User: My target is an alpha/beta hydrolase fold-3 domain-containing protein. What site does my 81-residue minibinder cover?

Target: MNYQEQLNELKKSDMRDDVEVKFVPGKHEDGWLSDDTRTELQNMFAHNPMFQNMDHKQDKPAKAPKISIQAFRDGMGAKHKNVAKHELIIDNTILNGSVTCRTYVREDLKDEVLPAMIYVHGGAFYGGSMMAVDDIARAFADFGPYRVFNLEYSLAPEHPFPTALLECYSSLKYLHDNAAMLKLDPDKFYMSGDSAGGNLTAGTAYLDHAIFHTDFLTRIVLYYPDVTEVRDQRKELADTNSYTFKEMENELKALADFFSSDELAGTVYRNGHAQEEHLISILNADHLEEMPPTEVIVGEFDPLRGQGEAFIKKLHDLNVETHYIRYNGMSHAFLDSLGYYPQAEDSIQEAVKFLNK

Starting binder: EDIWIELEGMNFFQFFIFAFFAMRGLLRRLEEEDDDDDDDDEEAIEDKLSKIRSFLRKLFEDIDEEDLEELMRPFRKVIRS

A model of the two together, with the target as the first chain:
């Protein structure tokens, strides 16, 4: 089944109570991997003697390794495959004299008033870039259609919490304050982000609706969001006892254990605040009934799936308008594979459908 | 200029997983450069391995050559498969 045939099949879904499930094309039950995800996990685990030999798992390097944050940032970019169908006008600018931003609009719509779409990249608060998600931003600008603002927010450890979050909110306020000049519809302001960018998106909406009551954002979409830094919550929400596995169960569990045990993001981002700080661990915030309509999109085997599920369920139980989509057969950060994984493209189409309601 | 962060308590398995995710873009690009099935060309294989090795040296400060070879072992098997 080629890419386009898979994309067509992904238009079908199965509603299970409050979850919309997108099955792997050609597989009509939980627990199967997509062919692309299987290959990546085989390269990571199944051909790896370190995973198959527990003695190697206990061996340590000669010295504790130090990583280059810049090299990590340079390597985060998964790909650059453009799925947009229209020509786009793309510029780099600085919002409010402080936040670097890449802007995207369809050339044939350059003079139209359009919805605003702010995109916030992932990268565990210390990595990623607006260029790492350039094709995602292009897809939103094309599919919406939207005027997209892809933020290059400040990264930890140089700029720890709350710098990035405040930059996101100030950018939102600047864009809304200047909507007429920028040809933005002031009643149609959207925001989306992946992983850490999902955290920043949720936090921005929380500041907007629950703290400052500016109510600029009308809808948000969160891709496999990181919503808690609380160690016990991260471990509990990474638990896979309720999951169905048709293949690679040990590998998928090892991946969940690795991510739930990783504390590097908290170390460099949290800035001495408690793990329970509401603007860091948004899952624990009060006043979440004030959040705007929210969609959460996760992969079946993403270690952050449980966090996304917990967050959208909490919003749903507080009578916020919610939508939750699970892409079966996907692992961590499947949106990074836009143009290669049809699920990534389908998820942007679903996000646009939710945002345009 | 560059900021270096120490990764305490990491065994080789965790070290490899971290490196794998840090170079997902590179690995995807190397996979795309392999447009045909002729993976037994030793010169092409060594070129891909050289790129992986170069990135690992950039990512990890002053990595011990023995540790680097240990990280390279899984990549050699994947590239040669």
């Amino acid at each position: 089944m080629n890419y386009q045939e898979q994309l067509n099949e992904l238009k079908k879904s199965d509603m299970r109570d409050d979850v919309e499930v997108k099955f792997v094309p050609g597989k009509h039950e939980d627990g199967w991997l997509s062919d692309d995800t299987r290959t990546e996990l085989q390269n990571m685990f199944a051909h790896n003697p370190m995973f198959q030999n527990m003695d190697h798992k206990q061996d340590k390097p000669a010295k504790a390794p130090k990583i280059s944050i810049q090299a990590f940032r340079d390597g985060m970019g998964a790909k650059h495959k453009n799925v947009a169908k229209h020509e786009l006008i793309i510029d780099n600018t600085i919002l409010n004299g402080s936040v670097t931003c890449r802007t995207y609009v369809r050339e044939d719509l350059k003079d139209e008033v359009l919805p605003a779409m702010i995109y916030v990249h992932g990268g565990a608060f210390y990595g990623g870039s607006m260029m790492a998600v350039d094709d995602i931003a292009r897809a939103f600008a094309d599919f919406g259609p939207y005027r997209v603002f892809n933020l290059e927010y400040s990264l930890a450890p140089e700029h720890p919490f709350p710098t990035a979050l405040l930059e996101c909110y100030s950018s939102l306020k600047y864009l809304h304050d200047n909507a007429a000049m920028l040809k933005l519809d002031p009643d149609k302001f959207y925001m989306s982000g992946d992983s850490a960018g999902g955290n920043l998106t949720a936090g921005t909406a929380y500041l907007d609706h629950a703290i400052f009551h500016t109510d600029f954002l009308t809808r948000i979409v969160l891709y496999y969001p990181d919503v808690t830094e609380v160690r016990d919550q991260r471990k509990e929400l990474a638990d896979t006892n309720s999951y169905t596995f048709k293949e690679m169960e040990n590998e998928l569990k090892a991946l969940a254990d690795f991510f739930s045990s990783d504390e590097l993001a908290g170390t460099v981002y949290r800035n001495g605040h408690a793990q329970e700080e509401h603007l860091i661990s948004i899952l624990n915030a009060d006043h979440l009934e004030e959040m705007p309509p929210t969609e959460v999109i996760v992969g079946e085997f993403d270690p952050l799936r449980g966090q996304g599920e917990a967050f959208i369920k909490k919003l749903h139980d507080l009578n916020v308008e919610t939508h939750y989509i699970r892409y079966n057969g996907m692992s961590h950060a499947f949106l990074d594979s836009l143009g290669y994984y049809p699920q990534a493209e389908d998820s942007i189409q679903e996000a646009v459908k939710f945002l345009n309601k | 200029e560059d900021i270096w962060i120490e990764l305490e308590g990491m065994n080789f398995f965790q070290f490899f997983i971290f490196a794998f995710f840090a170079m997902r873009g590179l690995l995807r690009r190397l996979e795309e450069e392999d447009d045909d099935d002729d993976d037994d060309d030793e010169e092409a294989i060594e070129d891909k391995l050289s790129k992986i090795r170069s990135f690992l040296r950039k990512l990890f400060e002053d990595i011990d050559e023995e540790d680097l070879e240990e990280l390279m072992r899984p990549f050699r098997k994947v590239i040669r498969s």

Advisor: The binder's first helix lies against a largely hydrophobic target surface including Met44, Phe72 and Phe258, while a short strand pairs with the target's backbone at Ile67. All structures and binding effects here are computed predictions, not measurements.

User: Replacements are always in the binder, and the residues they touch are the target's. Phe15 rests on Pro61 and Pro65, and Pro74 on Asn48. Say whether changing phenylalanine 15 to tyrosine and proline 74 to phenylalanine raises binding.

Advisor: It doesn't; predicted binding is flat. Phe74 adds Met44 and His47, but Tyr15 loses Pro61, and binder Phe16 and Ile17 leave Met44. Gains and losses may cancel, and the start remains the working design.

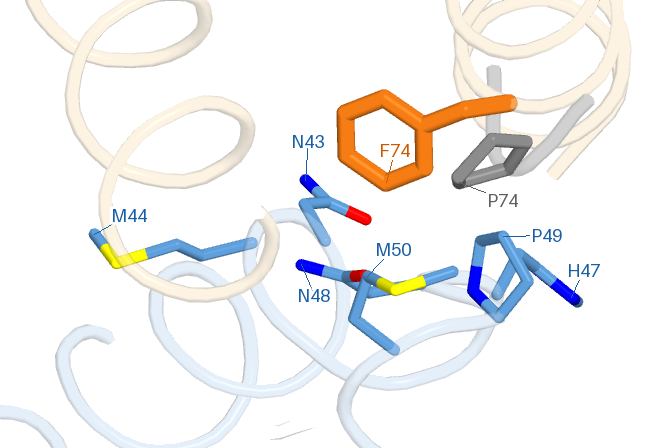
Proline 74 to phenylalanine near target Met44, His47 and Asn48, with the old side chain gray, the new orange and target residues blue. In every panel, a dashed line is a polar contact in that particular model; the text goes by what most predictions agree on, which may be fewer bonds.

User: Phe13 touches Phe45, Met50, Phe51 and Ala254; Phe20 touches Glu40, Asn43 and Met44. Does changing phenylalanine 13 to threonine and phenylalanine 20 to tyrosine strengthen binding?

Advisor: No, modelled binding stays about the same, so neither is kept. Thr13 retains only Phe51, and Tyr20 loses Asn43. A new backbone hydrogen bond between Thr13 and target Asp59 may compensate.

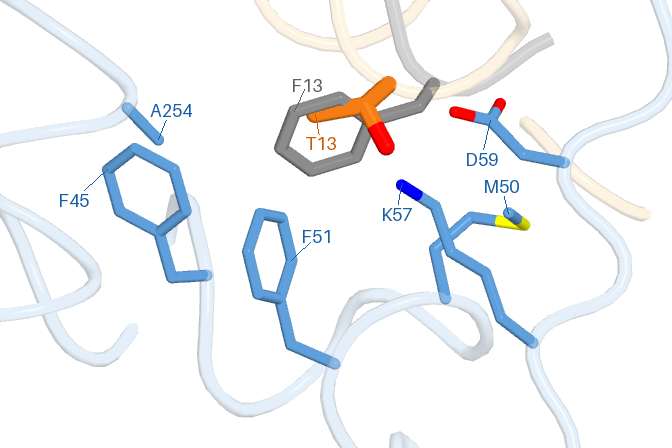
Phenylalanine 13 to threonine, near target Phe45, Phe51 and Asp59.

User: Beside that same Phe20, binder Phe21 meets Met44, Leu255 and Phe259. Evaluate phenylalanine 20 to aspartate with phenylalanine 21 to tyrosine.

Advisor: The pair is predicted to underperform the working design. Tyr21 keeps its partners, while Asp20 holds only Met44. A carboxylate near target Glu40 and a hydroxyl among hydrophobic side chains could both be costly.

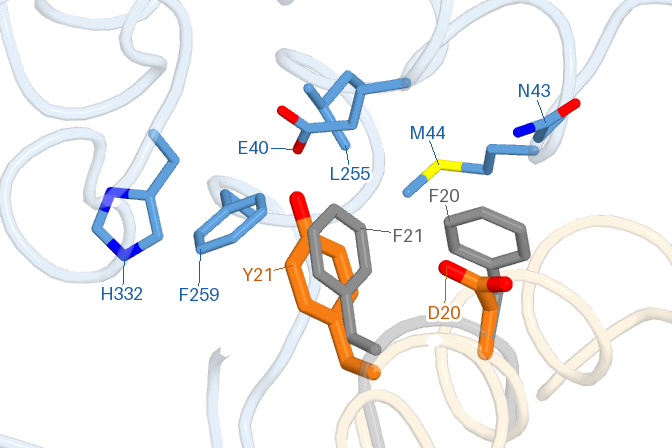
Phenylalanine 20 to aspartate and phenylalanine 21 to tyrosine, near target Glu40, Met44 and Phe259.

User: Ile5 sits against Ile69, Leu264 and Val268, and Glu6 against Ala64 and Lys66. With isoleucine 5 to valine and glutamate 6 to alanine, does the variant bind more tightly?

Advisor: No, less tightly, by prediction. Val5 keeps the same neighbours, but Ala6 only grazes Pro65 and Lys66. The shorter side chains probably cover the target less fully.

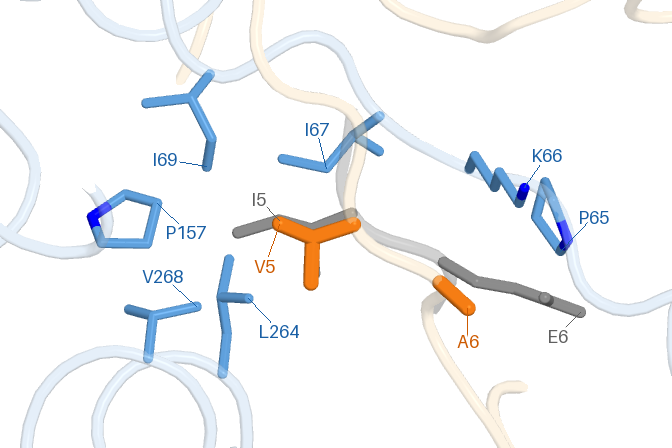
Isoleucine 5 to valine and glutamate 6 to alanine, near target Lys66, Ile69 and Leu264.

User: Leu7 touches Ile67 and Leu264 and hydrogen-bonds to Pro65's backbone; Phe13 has its four hydrophobic partners. If the binder carried leucine 7 to isoleucine and phenylalanine 13 to leucine, would binding get stronger?

Advisor: Yes, it is predicted to, and both enter the working design. Ile7 keeps its packing without the backbone bond, while Leu13 touches Met50, Phe51 and Lys57. Elsewhere, binder Arg24 bonds to His332's backbone and binder Arg28 forms a salt bridge with Glu40, so the benefit may be partly indirect.

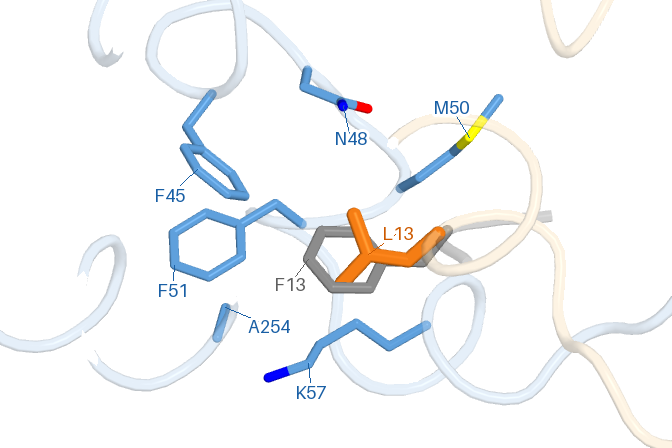
Phenylalanine 13 to leucine, near target Met50, Phe51 and Lys57.

User: Phe18 nestles among Ile67, Phe72, Phe258 and Leu264; Lys58 skims Ser68 and Ala71. Is complex formation favoured or disfavoured by phenylalanine 18 to isoleucine with lysine 58 to methionine?

Advisor: Disfavoured, in the prediction. Met58 remains peripheral, and Ile18 no longer reaches Leu264, suggesting that it fits this hydrophobic cluster less well.

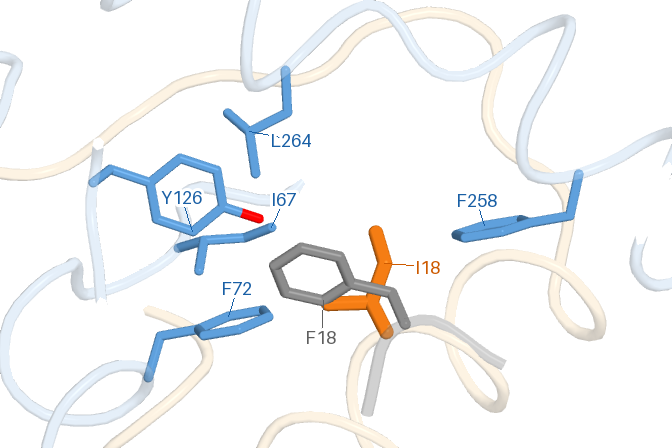
Phenylalanine 18 to isoleucine, near target Ile67, Phe72, Phe258 and Leu264.

User: Trp4 lies along Lys66, Ile67 and Ser68, and Val78 touches Asn43. Say whether tryptophan 4 to isoleucine with valine 78 to isoleucine raises binding.

Advisor: It does, as modelled, and both are carried forward. Each keeps its partners. Binder Asp2, Glu6 and Met10 gain packing, though the two recent arginine interactions disappear. Isoleucine's preference for strands may help at position 4, but this trial cannot separate the replacements.

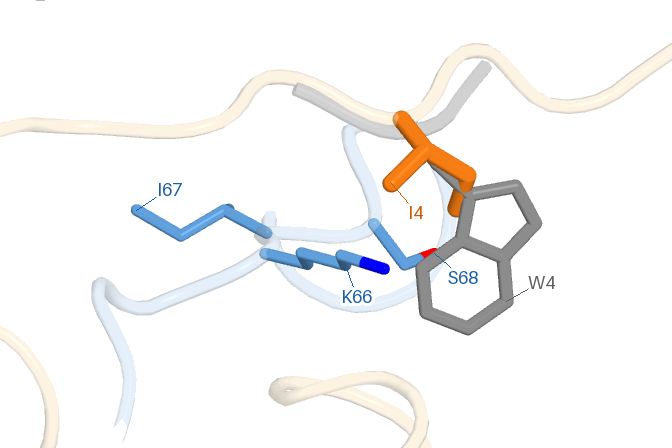
Tryptophan 4 to isoleucine, near target Lys66, Ile67 and Ser68.

User: Ile5 still meets Ile69, Leu264 and Val268, while Met23 hardly reaches Gly75. Does isoleucine 5 to glutamine with methionine 23 to glutamine strengthen binding?

Advisor: No, predicted binding gets weaker. Gln5 keeps the backbone pairing with Ile67 but loses Ile69, and Gln23 stays marginal. A polar amide probably suits the greasy patch around position 5 poorly.

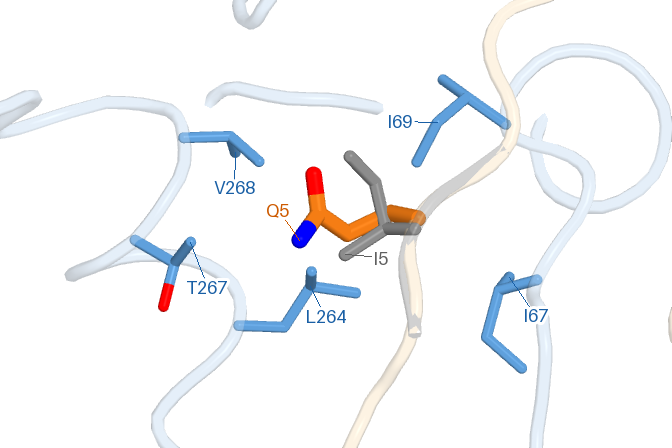
Isoleucine 5 to glutamine, near target Ile69, Leu264 and Val268.

User: Arg28 now touches Ala78, and Phe55 touches Ala71 and Gly75. Evaluate arginine 28 to aspartate with phenylalanine 55 to leucine.

Advisor: The pair is expected to roughly match the working design, which stays unchanged. Asp28 contacts Lys79 and hydrogen-bonds to its backbone, perhaps offsetting Leu55's lack of any lasting contact.

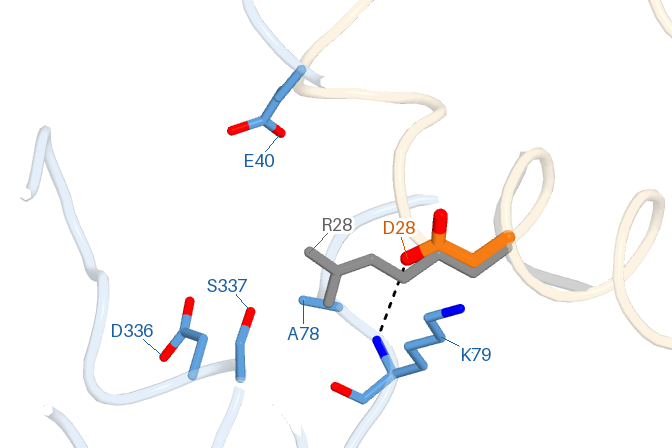
Arginine 28 to aspartate, near target Ala78 and Lys79.

User: Gly9 brushes Lys60, and Phe18 occupies its hydrophobic cluster. With glycine 9 to asparagine and phenylalanine 18 to tyrosine, does the variant bind more tightly?

Advisor: No, it is predicted to bind less tightly. Asn9 still only brushes Lys60. Tyr18 keeps all four partners and hydrogen-bonds to Asp262, which may not repay the cost of burying a hydroxyl. Losing a flexible loop glycine could also matter.

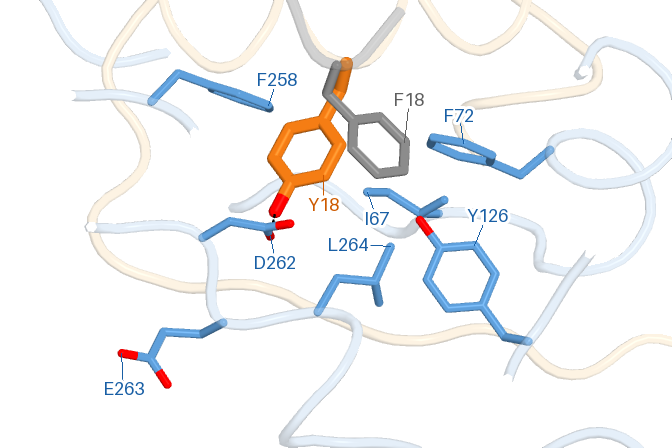
Phenylalanine 18 to tyrosine, near target Phe72, Phe258 and Asp262.

User: Glu6 lies against Ala64 and Lys66. If the binder carried glutamate 6 to phenylalanine, with phenylalanine 18 to tyrosine in that same cluster, would binding get stronger?

Advisor: No, computed binding would weaken greatly. Phe6 loses Lys66, and Tyr18 again bonds to Asp262 but loses Ile67. Both losses fall on the target's strand, suggesting a poorer fit there.

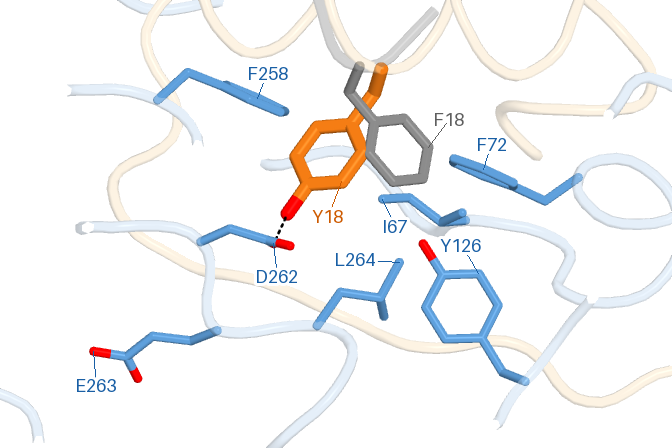
Phenylalanine 18 to tyrosine, near target Ile67, Asp262 and Leu264.

User: Phe20 currently touches Glu40 and Met44, and Arg28 touches Ala78. Is complex formation favoured or disfavoured by phenylalanine 20 to tyrosine with arginine 28 to tyrosine?

Advisor: Favoured, by prediction, so both join the working design. Tyr20 keeps its packing and hydrogen-bonds to Glu40, Tyr28 leans on Lys79, and binder Arg24 and Leu26 gain backbone bonds to Gly75. The added bonds and less positive charge near Lys79 may work together, since earlier pairs containing Tyr20 or removing Arg28 brought no gain.

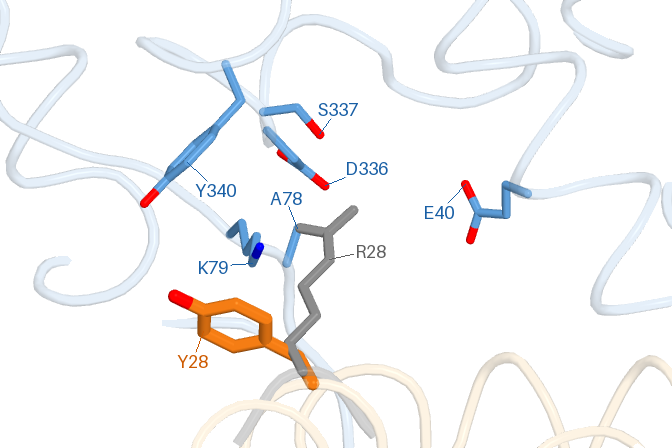
Arginine 28 to tyrosine, near target Ala78 and Lys79.

User: Asn11 touches Gln58, and Glu61 pairs with Lys66's backbone. Say whether asparagine 11 to threonine with glutamate 61 to valine raises binding.

Advisor: It doesn't; predicted binding is level, and neither is kept. Both contacts survive, so they probably depend little on these loop side chains.

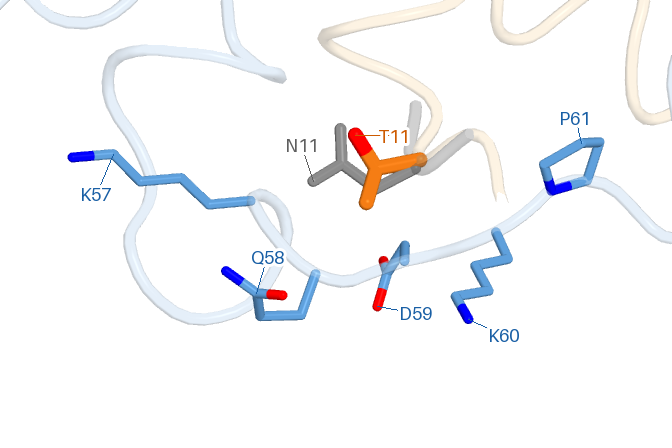
Asparagine 11 to threonine, near target Lys57, Gln58 and Asp59.

User: Ala22 sits against Phe72 and bonds to Met76's backbone; Leu26 bonds to Gly75's. Does alanine 22 to methionine with leucine 26 to tyrosine strengthen binding?

Advisor: No, modelled binding gets far weaker. Tyr26 keeps its bond, while Met22 retains Phe72 but loses Met76. Farther away, binder Ile5 loses Val268 and binder Phe12 loses Asp59, so the extra bulk may shift how the binder sits.

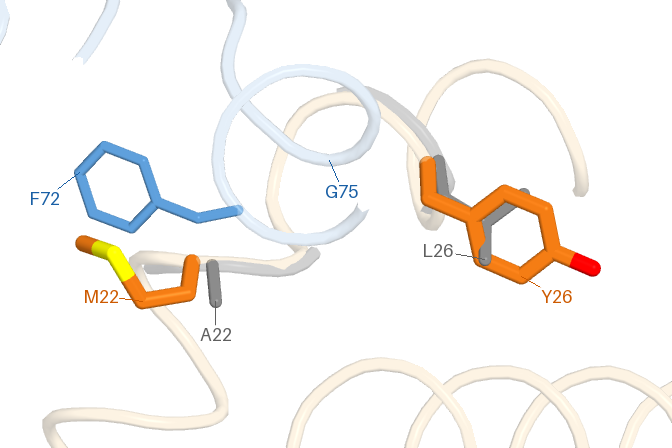
Alanine 22 to methionine and leucine 26 to tyrosine, near target Phe72 and Gly75.

User: Which design is best overall?

Advisor: The one carrying Ile4, Ile7, Leu13, Tyr20, Tyr28 and Ile78. It is predicted to bind far better than the start, with a confidently modelled interface.

Final binder: EDIIIEIEGMNFLQFFIFAYFAMRGLLYRLEEEDDDDDDDDEEAIEDKLSKIRSFLRKLFEDIDEEDLEELMRPFRKIIRS

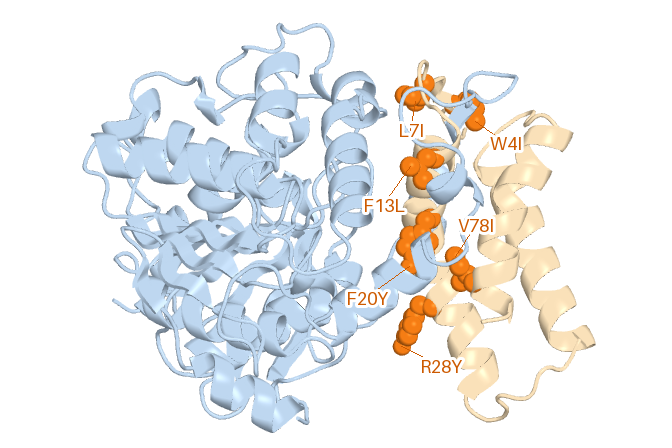
The final complex, with the target pale blue, the binder pale orange and side chains that differ from the start as orange spheres.

User: What does this target want from a binder?

Advisor: The predictions favour a hydrophobic helix face, with binder Phe12, Phe16, Ile17, Phe18 and Phe21 covering target Met44, Met50, Phe72 and Phe258. They also favour a paired strand, with binder Ile5 on the Ile69 and Leu264 patch and Glu6 along Lys66. Branched aliphatic side chains suit binder positions 4, 7, 13 and 78, and tyrosines suit 20 and 28, beside the target's charged Glu40 and Lys79.

They argue against shrinking binder positions 5 and 6, making 5 polar, replacing Phe18 with isoleucine or tyrosine, combining Asp20 with Tyr21, and enlarging 22 and 26. Because every replacement comes in a pair, each single-position preference remains an inference.